# Minibinder variants against a DUF3077 domain-containing protein

The target is the DUF3077 domain-containing protein from Pseudomonas sp. R5(2019).

Target sequence: MTTIHSKTATATFTTCNGSHDPLFAVREGVALEDALVHITNLLTGIEAVSHKACEHTSDSELKGLLWSNLHSAEAARSLAEALLDGMEEKALKQPCGLAE

Starting minibinder: GGEVRTSDVTVDSKGLSIDEAYEKLKEVAKRVLKERFGISESEIESIESDMARQKLEITLKNPNRRAVVRPKPRPGSIKMRFHVLN

Predicted structure:
Amino acid sequence: MTTIHSKTATATFTTCNGSHDPLFAVREGVALEDALVHITNLLTGIEAVSHKACEHTSDSELKGLLWSNLHSAEAARSLAEALLDGMEEKALKQPCGLAE
Amino acid sequence: GGEVRTSDVTVDSKGLSIDEAYEKLKEVAKRVLKERFGISESEIESIESDMARQKLEITLKNPNRRAVVRPKPRPGSIKMRFHVLN
């Protein structure tokens, strides 16, 4: 059976609709745990911004868009947190320690 | 092997710096380990924070038992998930 790798592969981004070569990349070799923690931090920020923006507008259509954005970010953060919890439980059961 | 038991506790973090929050989490962890998992403070060798990975690493004197806490930030609070192996 093939073991799924627990580290990032290189992923480039920010081409401005193909106007130039990518400006940024996710570097390869970042541990999955570290990447997931950063993902939860980013999504928490999106939730906070969406919530605050919703409080500062009276436009009902815009509020609906912001609530939808908030709910999507909450779901994604919850998935990432669940993955982290599952990884922790697995690591605790293994005598050789954590996946690196 | 044993089973991993889990428990969740939410801690008020309003007005605390990150360092102050993690010190509070260590104190809460000692209390929860005793009250919910039967692990007295005398059984704990150390609790070390890893802020970058958002974890508290708990070293127990009994090598057959293992524990870790994963803090999850929330607005004004921190949800602590305990994972304890018997």

Structures and outcomes alike come from a structure prediction model; nobody has measured binding for any of these designs.

## 1. V69A

This mutation trims Val69, in the binder's fourth strand, to alanine. By the model, the variant is about as likely to bind as the reference, which is the starting design, and the reference stays. Neither Val69 nor Ala69 makes a steady contact with the target. Side chains along a strand tend to alternate between its two faces, and the neighbors Val68 and Arg70 are the ones that touch the target. Losing a little bulk at 69 therefore probably leaves the interface alone.

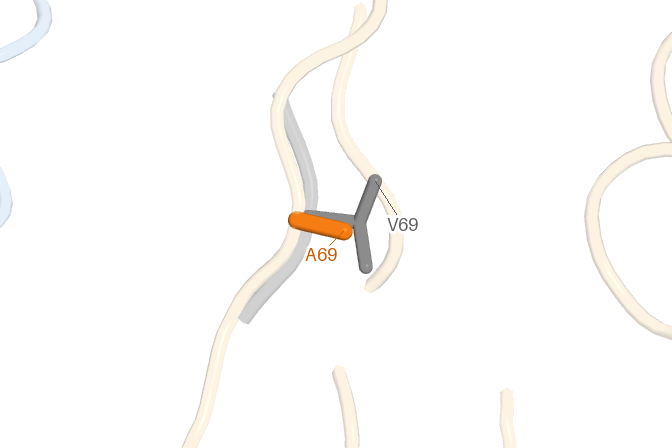
Close-up of V69A, with the old side chain in gray and the new one in orange; target residues are blue in these views, but none is close enough to be drawn here. The close-ups each come from a single predicted structure, whose polar contacts are dashed; the discussion ignores those that don't recur across predictions.

## 2. V4T + K55H

Two mutations come together here, one in the first strand and one in the third. The variant scores below the reference, which is kept. Val4 rests against target Glu89, Leu92 and Lys93, while Thr4 keeps only Glu89. Lys55 forms salt bridges with target Glu33 and Glu88, and His55 retains just a hydrogen bond to Glu88. Threonine is more polar than valine, and histidine carries less positive charge than lysine at neutral pH, so either change could weaken the predicted interface. The pair cannot say which matters more.

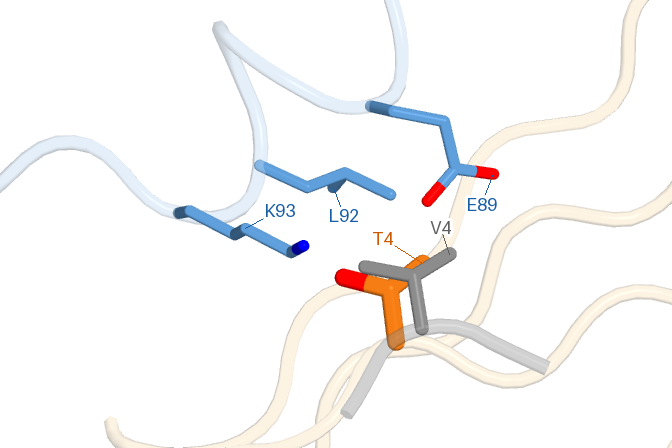
Close-up of V4T, with target Glu89, Leu92 and Lys93.

## 3. A52P + P73I

One mutation puts a proline into the loop before strand 3, and the other takes one out of strand 4. The variant underperforms the reference in silico, so the reference does not change. The contacts offer no explanation: residue 52 only grazes target Val37 as either alanine or proline, and residue 73 has no steady contact in either form. The cause may lie within the binder's own fold, but the contacts cannot show that, nor can they separate the two mutations.

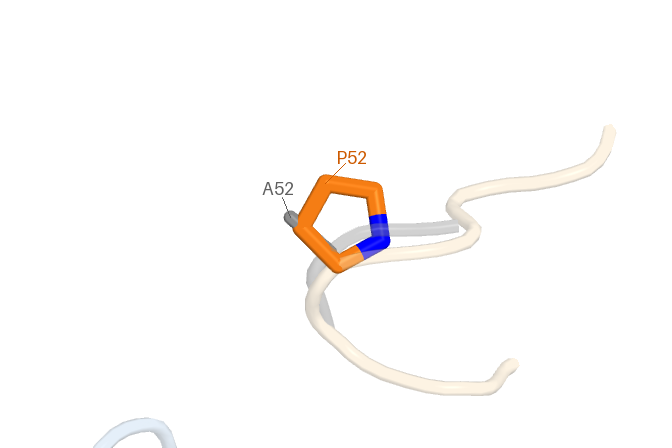
Close-up of A52P, where no target residue is close enough to be drawn.

## 4. R53Y

Arg53, in the loop leading into strand 3, becomes tyrosine. The variant is less likely to bind than the reference, by the model, and is not carried forward. Arg53 forms a salt bridge with target Asp34. Tyr53 lies against target Glu33 instead, so the position still meets the target but no longer brings a positive charge. Beside two acidic residues, that lost charge is the likeliest reason for the drop.

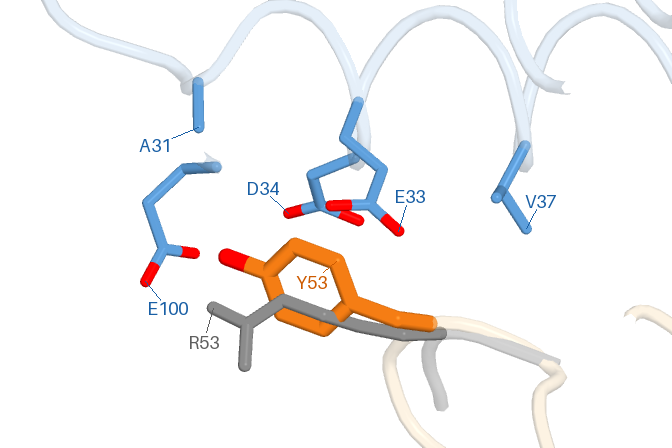
Close-up of R53Y, with target Glu33, Asp34 and Val37 among the residues drawn.

## 5. K55S

Lys55 of strand 3 is cut back to serine. The variant scores below the reference, which stays in place. The lysine's salt bridges to target Glu33 and Glu88 vanish, and Ser55 makes no steady contact at all. There is also a knock-on effect, as the binder's His83 no longer rests on Glu88. Serine is both short and uncharged, so it probably can neither reach the two glutamates nor balance their charge.

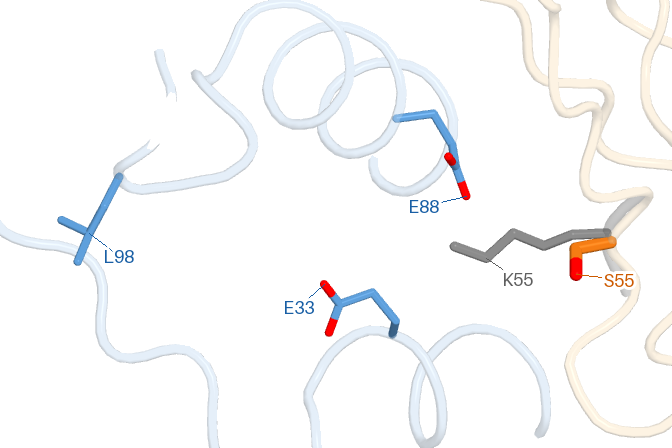
Close-up of K55S, with target Glu33, Glu88 and Leu98.

## 6. R53D

At loop position 53, arginine gives way to aspartate, which reverses the charge. The variant underperforms in silico and the reference remains. Where Arg53 pairs with target Asp34, Asp53 places a second negative charge near it. Repulsion between like charges is the probable reason. Together with R53Y, this suggests that the position needs a positive charge, since neither a neutral ring nor an acid replaces it in the predictions.

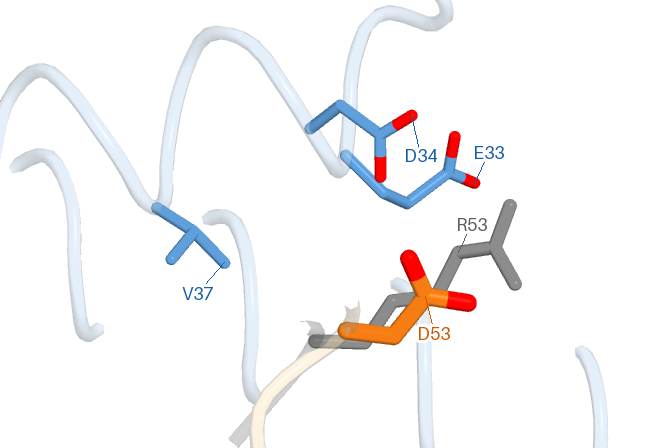
Close-up of R53D, with target Glu33, Asp34 and Val37.

## 7. R66L + V68L

Both mutations fall in strand 4 and both install leucine. The variant scores far below the reference, which is retained. In the reference, Arg66 hydrogen-bonds to the backbone of target Leu92 and Gln94 and also lies against Leu92, while Val68 covers Glu88 and Leu92. For the variant, the model gives no placement trustworthy enough to read contacts from. Leucine cannot supply the hydrogen bonds of Arg66, which may be a large part of the loss, but the share due to V68L is unknown.

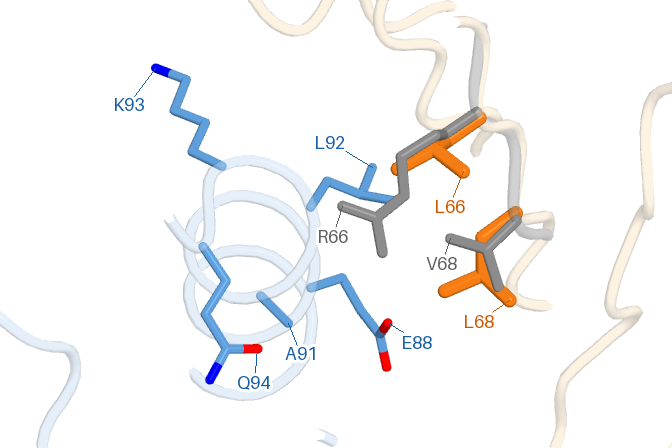
Close-up of R66L + V68L, with target Glu88, Ala91, Leu92, Lys93 and Gln94.

## 8. V68Y

Val68, near the middle of strand 4, becomes the much larger tyrosine. The variant is less likely to bind, by the model, and the reference holds. Tyr68 still touches target Glu88 and Leu92, just as the valine does, so its own contacts do not account for the result. What changes is next door: the binder's His83 loses its contact with Glu88. The added bulk may crowd that neighbor.

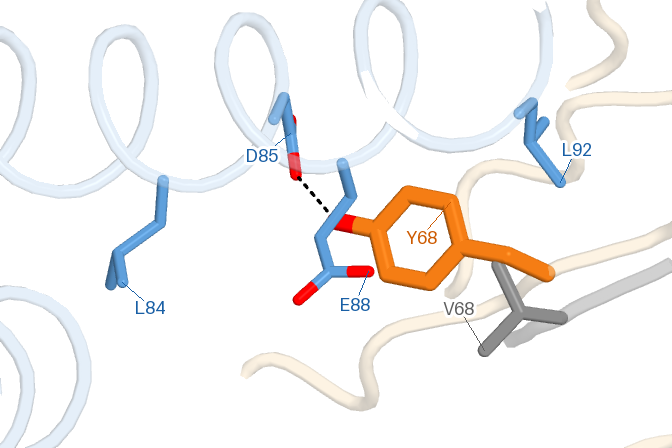
Close-up of V68Y, with target Leu84, Asp85, Glu88 and Leu92.

## 9. R53Y + V68A

Here the loop mutation R53Y returns, now joined by a smaller residue in strand 4. The variant scores below the reference, so nothing is carried forward. Tyr53 lies against target Asp34 rather than pairing with it through charge. Ala68 keeps contact with both Glu88 and Leu92, though with less side chain to offer. Because R53Y also lowers the prediction by itself, it could explain this result alone, and the effect of V68A stays open.

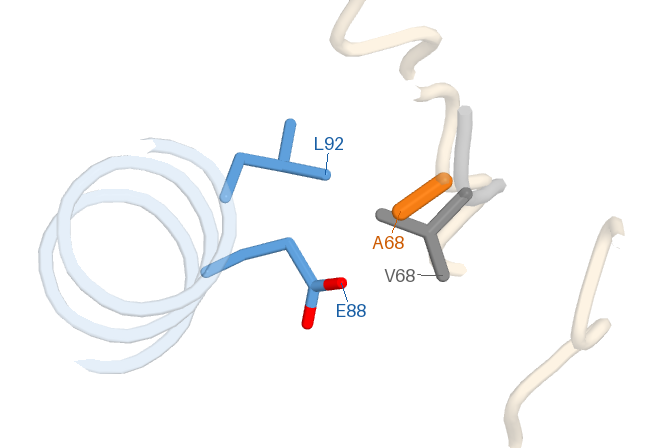
Close-up of V68A, with target Glu88 and Leu92.

## 10. H83F + L85N

Both mutations sit in strand 5, one aromatic and nonpolar, the other polar. The variant outperforms the reference in silico and becomes the new reference. His83 rests on target Asp85, Glu88 and Leu92; Phe83 keeps the first two and trades Leu92 for Glu89. Residue 85 only brushes Leu92 either way, and the binder's Val68 gives up its own contact with Leu92. The larger, nonpolar ring of phenylalanine may cover this patch better than histidine does, but L85N is not tested separately and may contribute.

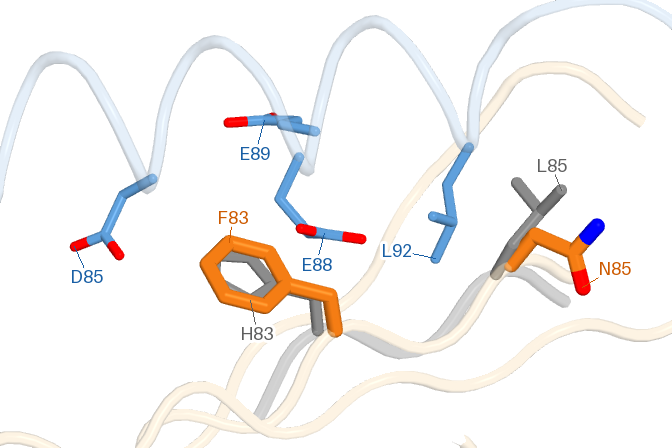
Close-up of H83F + L85N, with target Asp85, Glu88, Glu89 and Leu92.

## 11. R53Y + K55E

Two basic residues on either side of Gln54 are replaced, one by a neutral ring and one by an acid. The variant scores far below the new reference, which is kept. Arg53 now has salt bridges to target Glu33 and Asp34, and Tyr53 leaves only a contact with Asp34. Lys55 pairs with Glu33 and Glu88, whereas Glu55 sets a negative charge beside both. The binder's Arg70 also shifts its salt bridges from those two glutamates to Asp85. Losing positive charge and adding negative charge against an acidic surface is the probable cause, with the two mutations' shares unresolved.

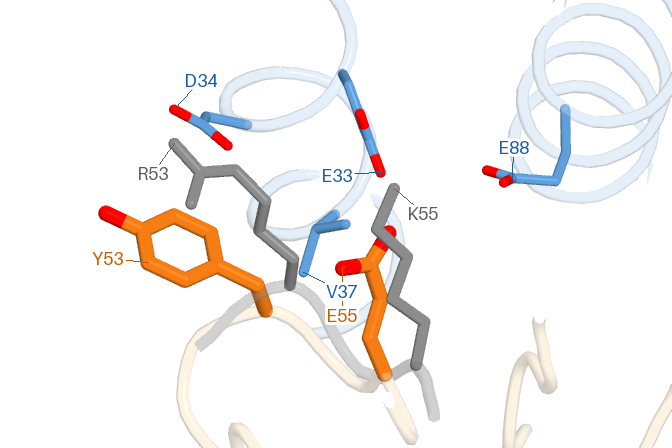
Close-up of R53Y + K55E, with target Glu33, Asp34, Val37 and Glu88.

## 12. G2N + F83S

One mutation is near the start of the chain, and the other replaces the recently introduced Phe83 with a small polar residue. The variant is less likely to bind than the reference, by the model, and is set aside. Phe83 covers target Asp85, Glu88 and Glu89, while Ser83 merely grazes Leu92. The binder's Arg70 also stops resting on Glu88. Residue 2 has the same slight contact with Lys93 before and after, so the lost aromatic surface at 83 is the likelier cause, though the pair does not prove it.

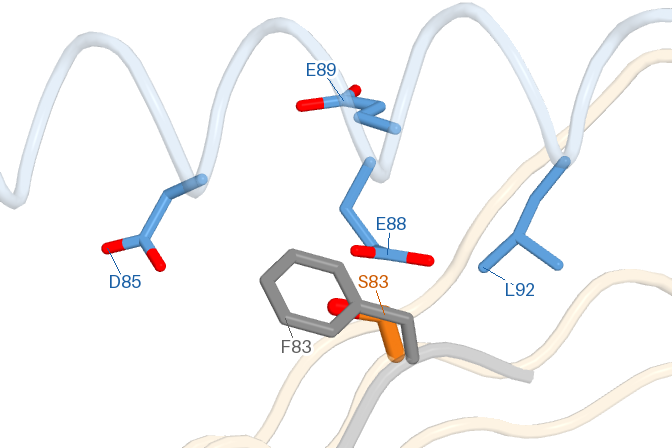
Close-up of F83S, with target Asp85, Glu88, Glu89 and Leu92.

## 13. P71L

Pro71 in strand 4 becomes leucine, with nothing else altered. The variant scores above the reference and takes its place. Neither residue makes a steady contact with the target, so the contacts do not explain the gain. A benefit inside the binder is possible: proline lacks the backbone N–H that strands use in pairing, and leucine restores it. That remains an inference.

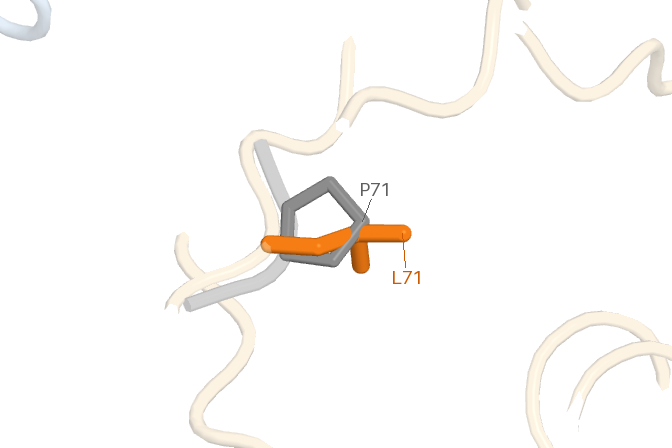
Close-up of P71L, where no target residue is close enough to be drawn.

## 14. K55M

Lys55 is swapped for methionine, which is also long and flexible but has no charge. The variant underperforms the reference in silico, and the reference stays. The salt bridges to target Glu33 and Glu88 are gone, and Met55 makes only glancing contact with the same two residues. Reach alone thus seems insufficient here; the positive charge of the lysine is probably what counts.

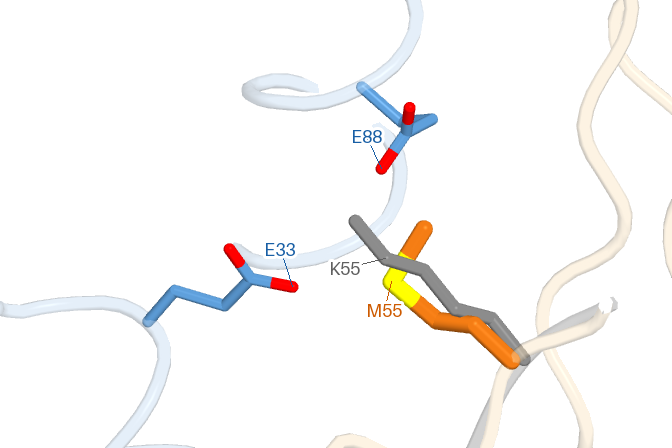
Close-up of K55M, with target Glu33 and Glu88.

## 15. D12P + E27A

These mutations lie in the first strand and the first helix, and each removes a negative charge from the binder. The variant and the reference come out about level, by the model, so the reference is unchanged. Neither position has a steady contact with the target before or after. That distance probably explains the flat result, although two small opposing effects could also cancel.

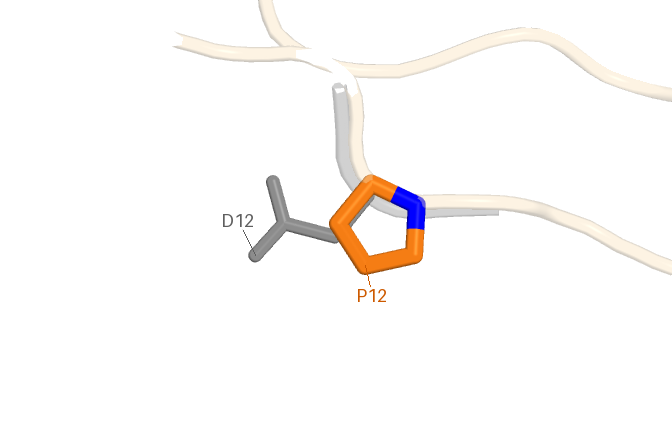
Close-up of D12P, where no target residue is close enough to be drawn.

## 16. V4Y + R74M

An aromatic residue enters strand 1 while a basic one leaves strand 4. The variant is far less likely to bind than the reference, by the model, and is not adopted. Tyr4 gains a hydrogen bond to target Glu89 and still lies on Glu89 and Lys93, but loses Leu92. Met74 has no steady contact, where Arg74 pairs with Glu81 despite sitting close to the like-charged Arg77. Elsewhere, the binder's Arg66 gains a hydrogen bond to the backbone of Ala91, and Arg70 exchanges its salt bridges with Glu33 and Glu88 for one with Asp85. The missing charge at 74 may contribute, but the two mutations cannot be told apart.

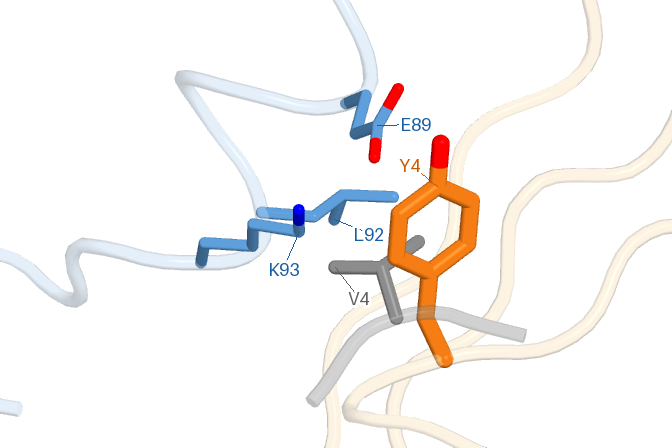
Close-up of V4Y, with target Glu89, Leu92 and Lys93.

## 17. V28A

Val28, in the binder's first helix, is shortened to alanine. The variant scores about level with the reference, which stays as it is. There is no steady target contact in either form, so the loss of a little nonpolar bulk probably goes unnoticed at the interface.

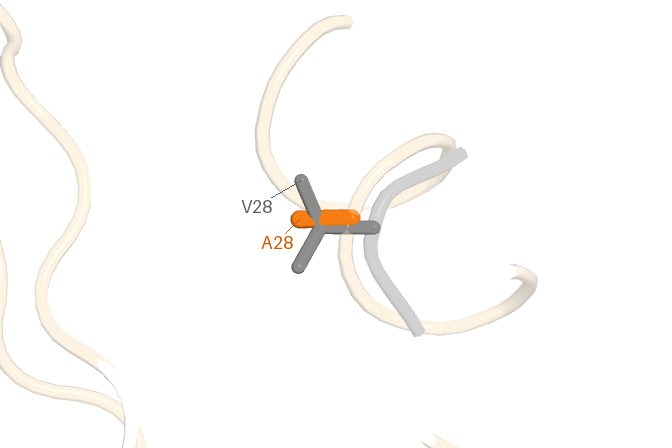
Close-up of V28A, where no target residue is close enough to be drawn.

## The best design

The best design is the starting minibinder with H83F, L85N and P71L. By the model, it is far more likely to bind than the design it began from, and its predicted interface is a confident one.

Best design: GGEVRTSDVTVDSKGLSIDEAYEKLKEVAKRVLKERFGISESEIESIESDMARQKLEITLKNPNRRAVVRLKPRPGSIKMRFFVNN

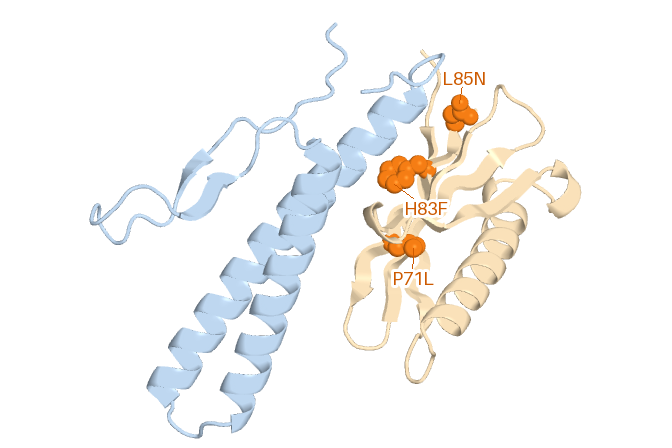
The whole complex, with the target in pale blue, the binder in pale orange, and the side chains that differ from the starting design shown as orange spheres.

## What this target wants from a binder

The target offers a strongly acidic helical surface, with Glu33, Asp34, Glu81, Asp85, Glu88 and Glu89 all in play, and Leu92 as a nonpolar spot near one end. The predictions favor a binder that meets the acids with well-placed positive charge.

Positions 53 and 55 make the clearest case. At 53, arginine faces Glu33 and Asp34, and both tyrosine and aspartate do worse as single mutations. At 55, lysine bridges Glu33 and Glu88; serine and methionine each do worse alone, and histidine and glutamate appear only in losing pairs. A long, positively charged side chain is the predicted choice at both, and an acid is the one to avoid.

Strand 4 carries much of the rest. Arg70, Lys72 and Arg74 pair with target acids, as does Arg81 in strand 5. Only Arg74 among these is ever mutated, and then alongside V4Y, so keeping all four is prudent rather than proven. Arg66 is likewise worth keeping for its hydrogen bonds to the target's backbone, although its replacement is tested only together with V68L.

The nonpolar positions need a fitted size. At 68, tyrosine does worse alone, while leucine and alanine fall in pairs that also lose an arginine, so valine remains the safest choice. At 4, valine touches Glu89, Leu92 and Lys93, and both alternatives lose Leu92, again in mixed company. At 83, the predictions favor phenylalanine over histidine and serine, with the caveat that each comparison includes a second mutation.

Away from the interface, V69A and V28A change little, which suggests some freedom there. P71L shows that such positions can still matter: a residue with no steady target contact improves the prediction, perhaps through the binder's own fold. Proline within strands therefore deserves a second look, but one residue at a time, since the pair A52P + P73I does worse for reasons the contacts do not reveal.